The target is a DinB-like domain-containing protein.

Target sequence: MKKLTTYALPLIVAMLAFNSSFAQQISPPKGYSHDIGNMVAMLDDIKGRIHRITLNMNQEQVDFLLDDQANRIGAMIMHLAATEKFYQVYTFENREFNEAEEEEWMTGLMLGENAREEFKGKPISYYFEIWDQVRADTKDLLKEKDDKWFDSKRKGTKMNNFWAWFHVMEHQSNHMGQIALIRSRLPQ

Starting minibinder sequence: MSDYKISDEVLEMMAEQMEDEDAERVREIVKEAGGDLYETYKLIVKEYKKKGLNSYGIALLFAYI

This is the structural model for those sequences.
């Protein structure tokens, strides 16, 4: 009794030919203007990459110091959140932190010994929950603006709003490289 | 208290982004603060509050830190 035929080979070849690769793309999410939307997509891509290189760290790894002047990874994530929060206030409200914002964000913003002491003994998810909320607020605020605002020069400065948010993005990318370096030096 | 010292390179990158009068004033402030990040922040905030809501120097400082 002969059961199998050669009919399956053409279907397998067709299925293999249907296996196209998907490339990474940057495109504006729904409801955003073109340049603002691409900035939002880039900010989220970088934050997602920082999350992926840190999400499986145990507490010893999250709290690791390269030396006694270094930043813990939790402090670095708080620094990214605090700096992003500062740029929200700066670009949307044209002001510095008030007293309550200083109390909440200044330790992350300034880093140093106070940050080494404060941002220790917490899981990686603690820091990302804080940064997630800051990012959600960033996205809500940017959604209310357009590319004309983005191109607008900030009064009394050489900077436009696009440059300000480019600096937020490049700062996060710079610290991603520093976090990757710390990860490569973890004891093992 | 901050233990970060603003380097001459960071200071000059900030100054290049500013109008000449503001750049010179920021150099004076960083010198007065002894290069200390937190003291520089406090002095800039105090001075720019008196002049209005221009936080440009602070924004640039945290682009490089």
């Amino acid at each position: 009794m002969k059961k199998l035929t050669t009919y399956a080979l053409p279907l397998i070849v067709a299925m293999l030919a249907f296996n196209s690769s998907f490339a990474q793309q940057i495109s504006p999410p729904k409801g955003y203007s073109h340049d603002i939307g691409n900035m939002v997509a880039m900010l989220d891509d970088i934050k997602g990459r920082i999350h992926r290189i840190t999400l499986n760290m145990n507490q010893e790894q999250v709290d690791f110091l390269l030396d006694d002047q270094a930043n813990r990874i939790g402090a670095m994530i708080m620094h990214l959140a605090a700096t992003e929060k500062f740029y929200q206030v700066y670009t949307f409200e044209n002001r510095e932190f008030n007293e309550a914002e200083e109390e909440e964000w200044m330790t992350g913003l300034m880093l140093g010994e106070n940050a080494r002491e404060e941002f220790k003994g917490k899981p990686i998810s603690y820091y990302f929950e804080i940064w997630d909320q800051v990012r959600a607020d960033t996205k809500d605020l940017l959604k209310e603006k357009d590319d004309k605002w983005f191109d607008s020069k900030r009064k009394g400065t050489k900077m436009n709003n696009f440059w300000a948010w480019f600096h937020v993005m490049e700062h996060q990318s710079n610290h991603m490289g520093q976090i990757a370096l710390i990860r490569s030096r973890l004891p093992q | 208290m901050s233990d970060y010292k603003i380097s001459d390179e960071v200071l000059e990158m900030m100054a290049e982004q500013m109008e000449d009068e503001d750049a010179e004033r920021v150099r004076e402030i960083v010198k007065e603060a002894g290069g200390d990040l937190y003291e520089t922040y406090k002095l800039i905030v105090k001075e720019y509050k008196k002049k209005g809501l221009n936080s440009y120097g602070i924004a640039l400082l945290f682009a490089y830190i």

All structures and changes in binding described here are computed, and none has been tested by experiment.

## Step 1: Ile58Leu

Ile58Leu, in the binder's fourth helix, gives a predicted gain in affinity and is kept. Both side chains rest against the target's Phe86, but now the binder's Phe62 also reaches that ring, and its Tyr41 packs against the target's Glu102. Leucine branches farther from the backbone, which may suit the helix and let its neighbors settle closer.

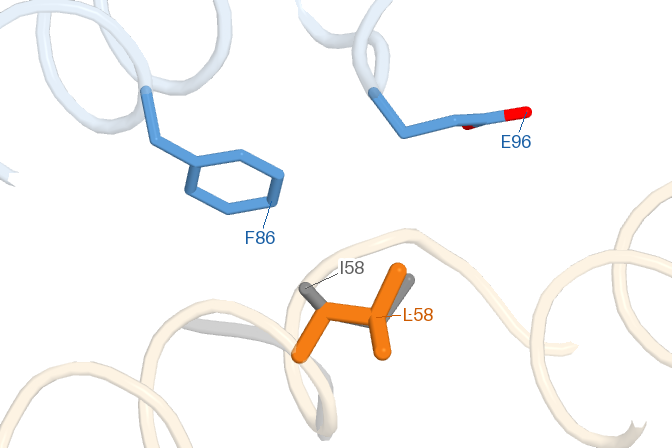
Ile58Leu near the target's Phe86 and Glu96, with the old side chain in gray, the new one in orange and target residues in blue. Each close-up shows one of several predicted models, with close polar atoms joined by dashes; the text follows the consensus of the predictions, so the two can differ.

## Step 2: Lys51Gly

Lys51Gly leaves predicted affinity about the same and is not adopted. Neither residue at this binder loop position makes steady contact with the target. Nearby, the target's Glu96 trades hydrogen bonding with the binder's Ser55 for a salt bridge with its Lys49, apparently an even exchange.

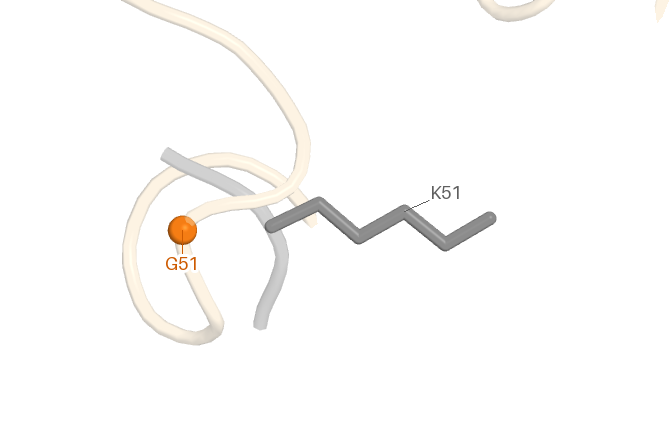
Lys51Gly, with no target residue close enough to show.

## Step 3: Tyr41Ile

Tyr41Ile causes a large predicted loss, and the binder can no longer be placed reliably on the target. From the third helix, tyrosine packs against the target's Met106 and Met110 and hydrogen bonds to Glu102. Isoleucine is shorter and has no hydroxyl, so it probably cannot serve this mixed nonpolar and charged surface. Tyrosine stays.

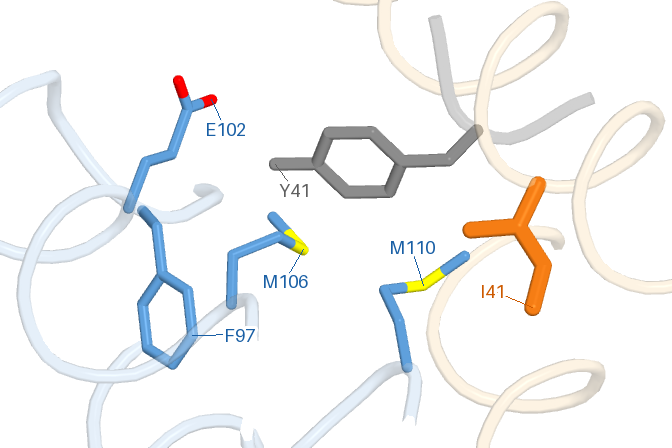
Tyr41Ile beside the target's Phe97, Glu102, Met106 and Met110.

## Step 4: Ala63Thr

With Ala63Thr, predicted affinity barely moves. Alanine, in the fourth helix, touches the target's His167; threonine adds a hydrogen bond to it and packs against Tyr87 and His171. Meanwhile the binder's Ser55 loses its contact with the target's Tyr90, among other changes. The extra contacts bring no net benefit, and alanine remains.

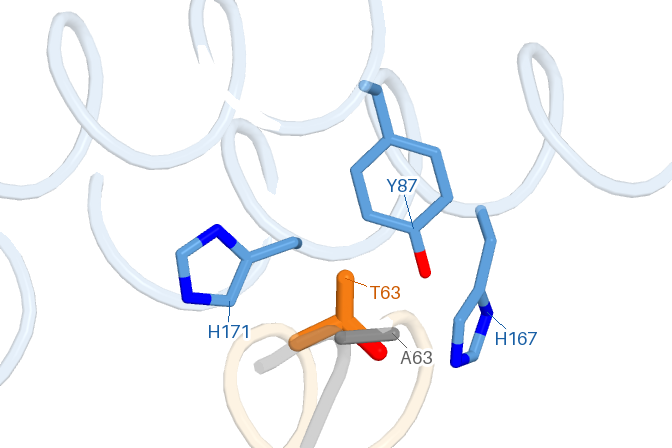
Ala63Thr among the target's Tyr87, His167 and His171.

## Step 5: Tyr48Asn

Tyr48Asn is neutral for predicted binding and is set aside. The tyrosine, in the third helix, lies against the target's Glu96, whereas asparagine hydrogen bonds to it. Either kind of contact seems to serve about equally well.

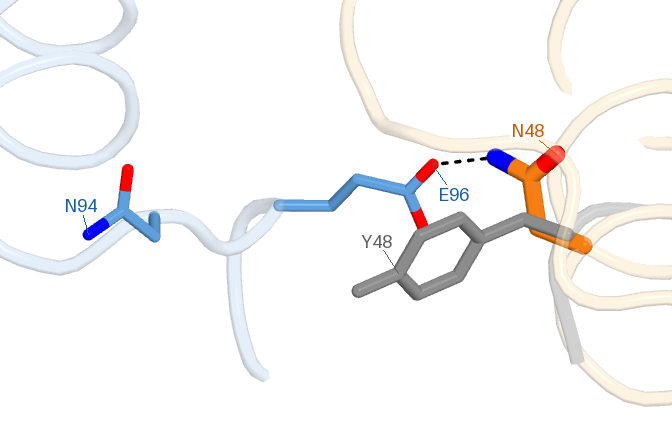
Tyr48Asn near the target's Asn94 and Glu96.

## Step 6: Ala63Gln

Predicted affinity decreases with Ala63Gln, which is dropped. The modeled binding position is too uncertain to tell what replaces alanine's contact with the target's His167. Since threonine is tolerated here, the likely difficulty is glutamine's length rather than its polarity.

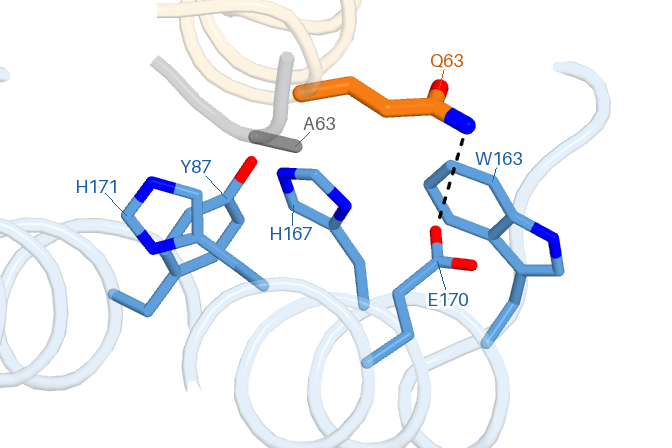
Ala63Gln with the target's Tyr87, Trp163, His167, Glu170 and His171.

## Step 7: Tyr48Arg/Lys51Gly/Tyr56Val

Tyr48Arg/Lys51Gly/Tyr56Val produces a predicted gain, and all three substitutions carry forward. The binder's Arg48 still packs against the target's Glu96 and adds a salt bridge, pairing opposite charges. In the fourth helix, Tyr56 lay against the target's Thr157 and Met159, while the smaller valine meets Tyr90 and Glu96. The binder's Gly51 makes no steady contact.

The binder also shifts, its Gln17 forming a backbone hydrogen bond with the target's Lys158. Lys51Gly was neutral alone, but this step cannot apportion the credit.

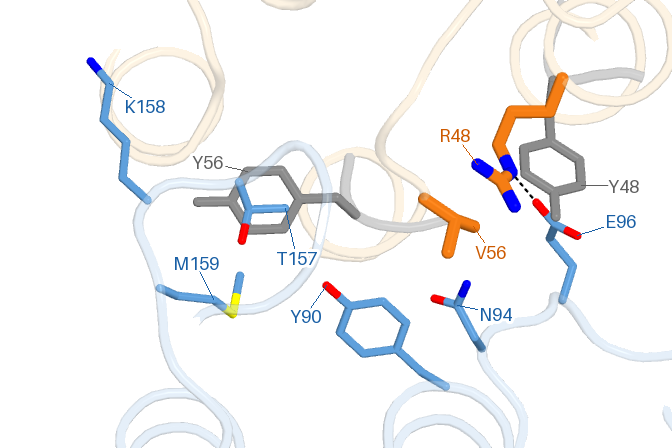
Tyr48Arg and Tyr56Val with the target's Tyr90, Asn94, Glu96, Thr157, Lys158 and Met159.

## Step 8: Leu37Ile

Leu37Ile makes little predicted difference, so leucine stays. Leucine packs against the target's Met110 from the third helix, and isoleucine only grazes it. The binder's Tyr38 picks up the target's Met106, which may compensate.

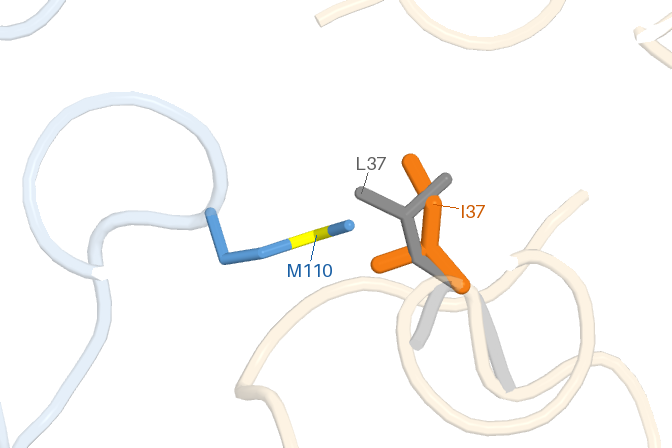
Leu37Ile next to the target's Met110.

## Step 9: Ser55Pro

Predicted affinity increases with Ser55Pro, which joins the best design so far. Serine touched the target's Gly156; proline instead nestles against Tyr90, Asn94 and Arg95. The binder also gains a salt bridge from Asp20 to the target's Lys158 and a hydrogen bond from Asn54 to the backbone of the target's Lys155. Proline often suits the start of a helix, as here, and may steady this end while offering a nonpolar ring for packing.

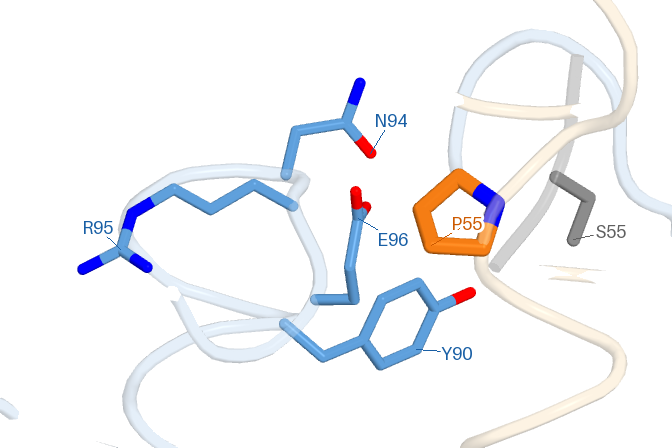
Ser55Pro near the target's Tyr90, Asn94, Arg95 and Glu96, with the old binder superimposed on the new pose.

## Step 10: Phe62Leu

Phe62Leu brings a large predicted loss and is discarded. Phenylalanine extends from the fourth helix to the target's Phe86, Leu109 and Met110. Leucine no longer reaches Met110, and the binder's Asp20 loses its salt bridge. This hydrophobic patch appears to need the larger, flat side chain.

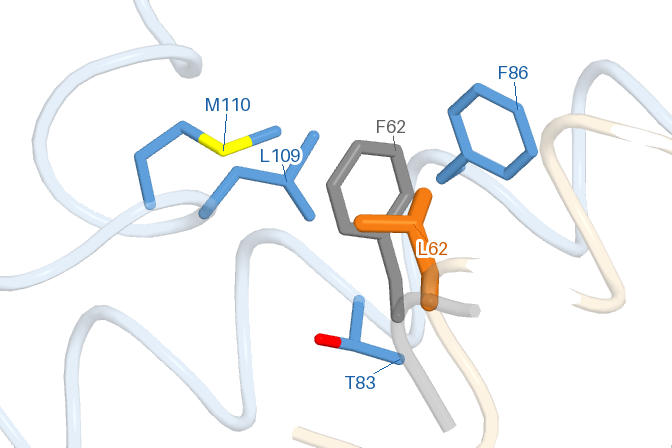
Phe62Leu with the target's Thr83, Phe86, Leu109 and Met110.

## Step 11: Arg48Tyr

Restoring the original residue with Arg48Tyr sharply decreases predicted affinity, so arginine stays. Tyrosine still lies against the target's Glu96 but cannot form a salt bridge. The binder's Glu19, Asp20 and Asn54 also lose contacts with the target's loop around Gly156. With tyrosine and asparagine roughly equivalent earlier, positive charge is the likely advantage, at least in the current design.

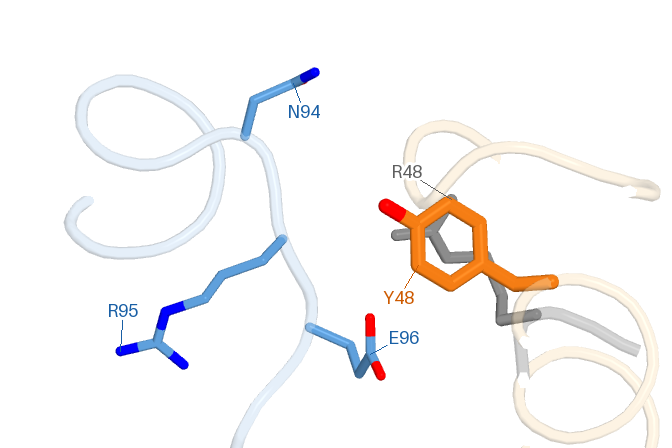
Arg48Tyr near the target's Asn94, Arg95 and Glu96.

## Step 12: Asn54Gln

Asn54Gln has no clear effect on predicted affinity and is not retained. In the loop before the fourth helix, asparagine hydrogen bonds to the backbone of the target's Lys155, while the longer glutamine rests on Gly156. That particular hydrogen bond seems replaceable.

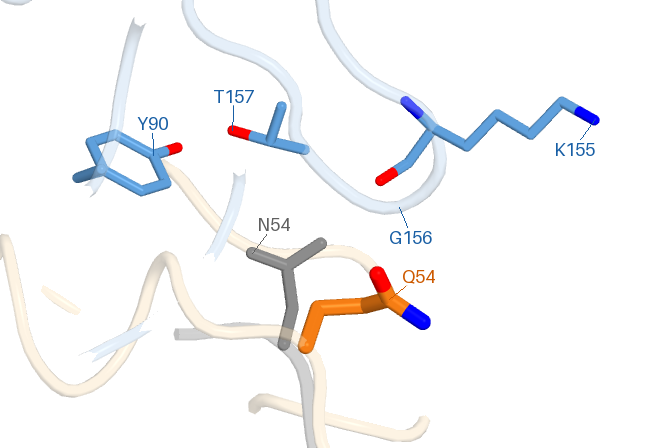
Asn54Gln with the target's Tyr90, Lys155, Gly156 and Thr157.

## Step 13: Leu58His

A large predicted loss follows Leu58His, and leucine is retained. Histidine keeps the contact with the target's Phe86 and also touches Glu96, but the binder's Asp20 salt bridge and Asn54 hydrogen bond disappear. A polar ring is probably costly to bury where leucine and isoleucine both offer a purely nonpolar surface.

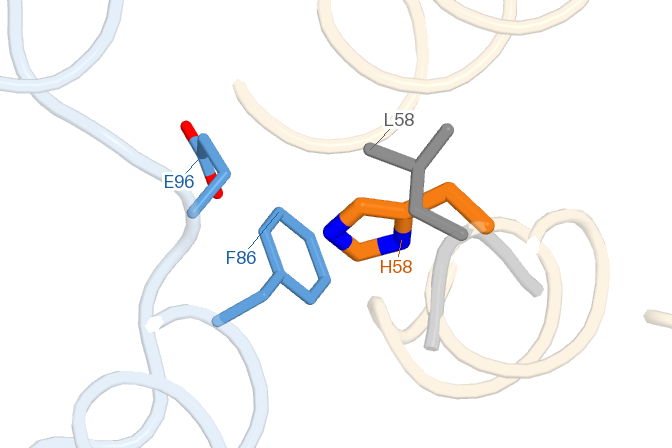
Leu58His beside the target's Phe86 and Glu96.

## Step 14: Tyr38Glu

Tyr38Glu yields a predicted gain and is carried forward. Tyrosine packed against the target's Met110 from the third helix, and glutamate hardly reaches it. Elsewhere, the backbone of the binder's terminal Ile65 gains hydrogen bonds to the target's His79 and His171. The local contacts do not explain the improvement, though removing the bulky ring might let the binder seat differently.

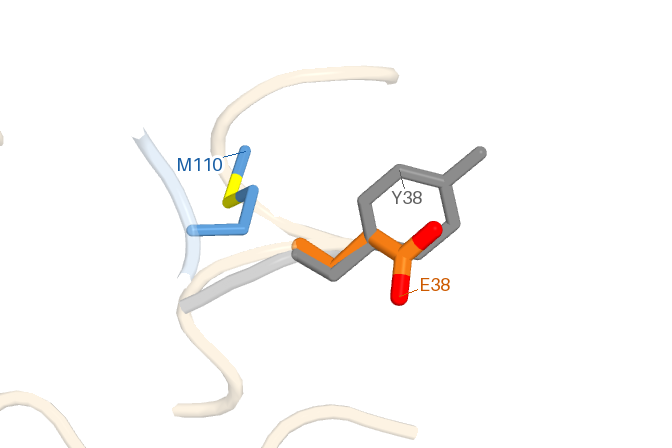
Tyr38Glu near the target's Met110.

## Step 15: Asp3Gln/Gln17Phe/Ala59Lys

Asp3Gln/Gln17Phe/Ala59Lys results in a large predicted loss, with no dependable model of the complex, and none of the substitutions is kept. The binder's Asp3, near its N-terminus, had formed a salt bridge with the target's Arg116. Its Gln17, in the first helix, had packed against the target's Met159 and Trp163. Its Ala59, in the fourth, had sat among the target's Phe86, Tyr87 and Tyr90. Crowding lysine into that aromatic cluster is a plausible cause, but any of the three could be responsible.

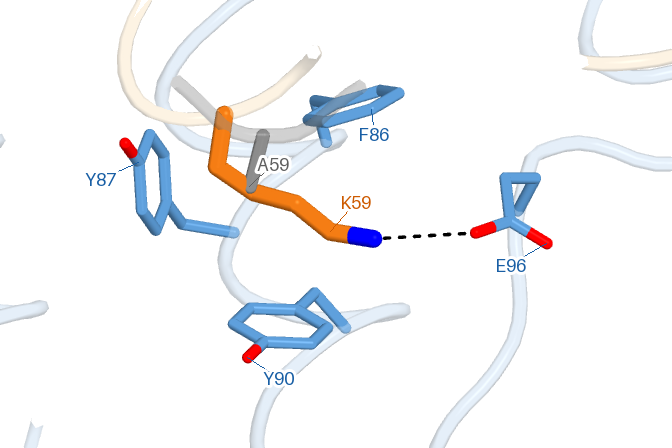
Ala59Lys with the target's Phe86, Tyr87, Tyr90 and Glu96.

## Step 16: Asp20Pro

Predicted affinity falls steeply with Asp20Pro, so aspartate remains. Proline, in the second helix, gives up the salt bridge to the target's Lys158 and makes no steady contact. The binder's Met18 also loses its backbone hydrogen bond to that lysine, and its Gln17 leaves the target's Met159 and Trp163. Both the lost charge and the constrained backbone may contribute.

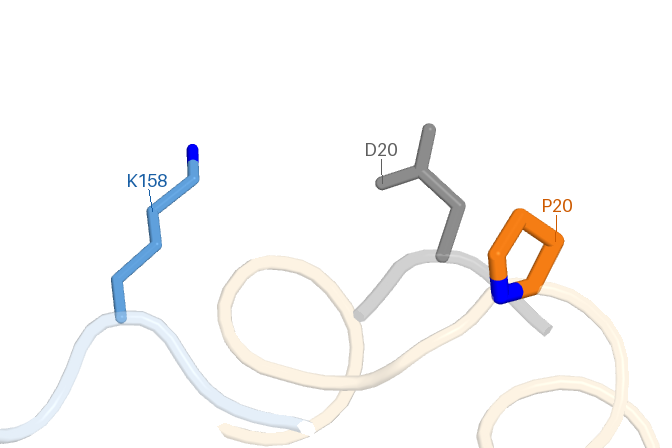
Asp20Pro near the target's Lys158.

## Step 17: Arg25Lys

Arg25Lys gives a predicted loss and is not adopted. Neither side chain at this second-helix position steadily touches the target, so direct contacts offer no explanation. The binder's Met18 and Asp20 both lose their links to the target's Lys158, suggesting an indirect effect on how this segment is held.

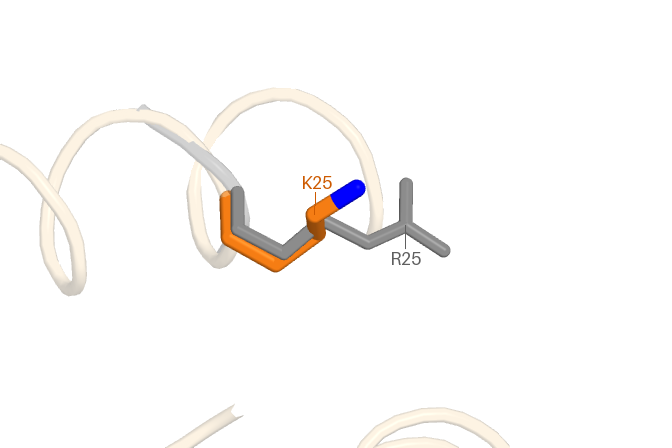
Arg25Lys, with no target residue near enough to show.

## What the target wants

The best design overall comes from step 14 and carries Tyr38Glu/Tyr48Arg/Lys51Gly/Ser55Pro/Tyr56Val/Ile58Leu. It shows a large predicted gain over the start, with a confidently modeled interface.

Final sequence: MSDYKISDEVLEMMAEQMEDEDAERVREIVKEAGGDLEETYKLIVKERKKGGLNPVGLALLFAYI

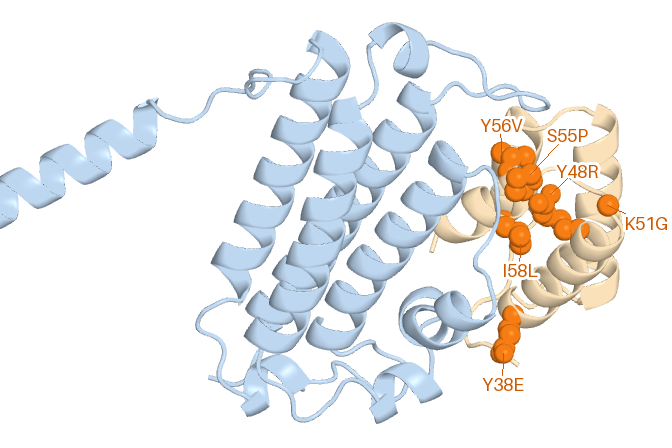
The final complex, with the target in pale blue, the binder in pale orange and side chains that differ from the start as orange spheres.

The predictions favor a nonpolar center on the binder: Leu58 against the target's Phe86, Phe62 against Leu109 and Met110, and Pro55 against Tyr90. The binder's Tyr41 suits the place where the target's Met106 and Met110 meet Glu102, offering both a ring and a hydroxyl. Binder position 63 accepts a small side chain, and alanine is the cautious choice at 59.

Around this center, the models favor complementary charges, with the binder's Arg48 facing the target's Glu96 and its Asp20 facing Lys158. Backbone hydrogen bonds from the binder's Gln17, Met18 and Ile65 complete the interface. Binder positions 37, 51 and 54 tolerate the changes tried, and 38 does better with glutamate than tyrosine.

The predictions argue against shrinking the binder's aromatic residues at 41 and 62, putting a polar ring at 58 or a long side chain at 63, and removing the charges at 20 and 48. They also favor keeping its Arg25, even though it makes no steady contact with the target.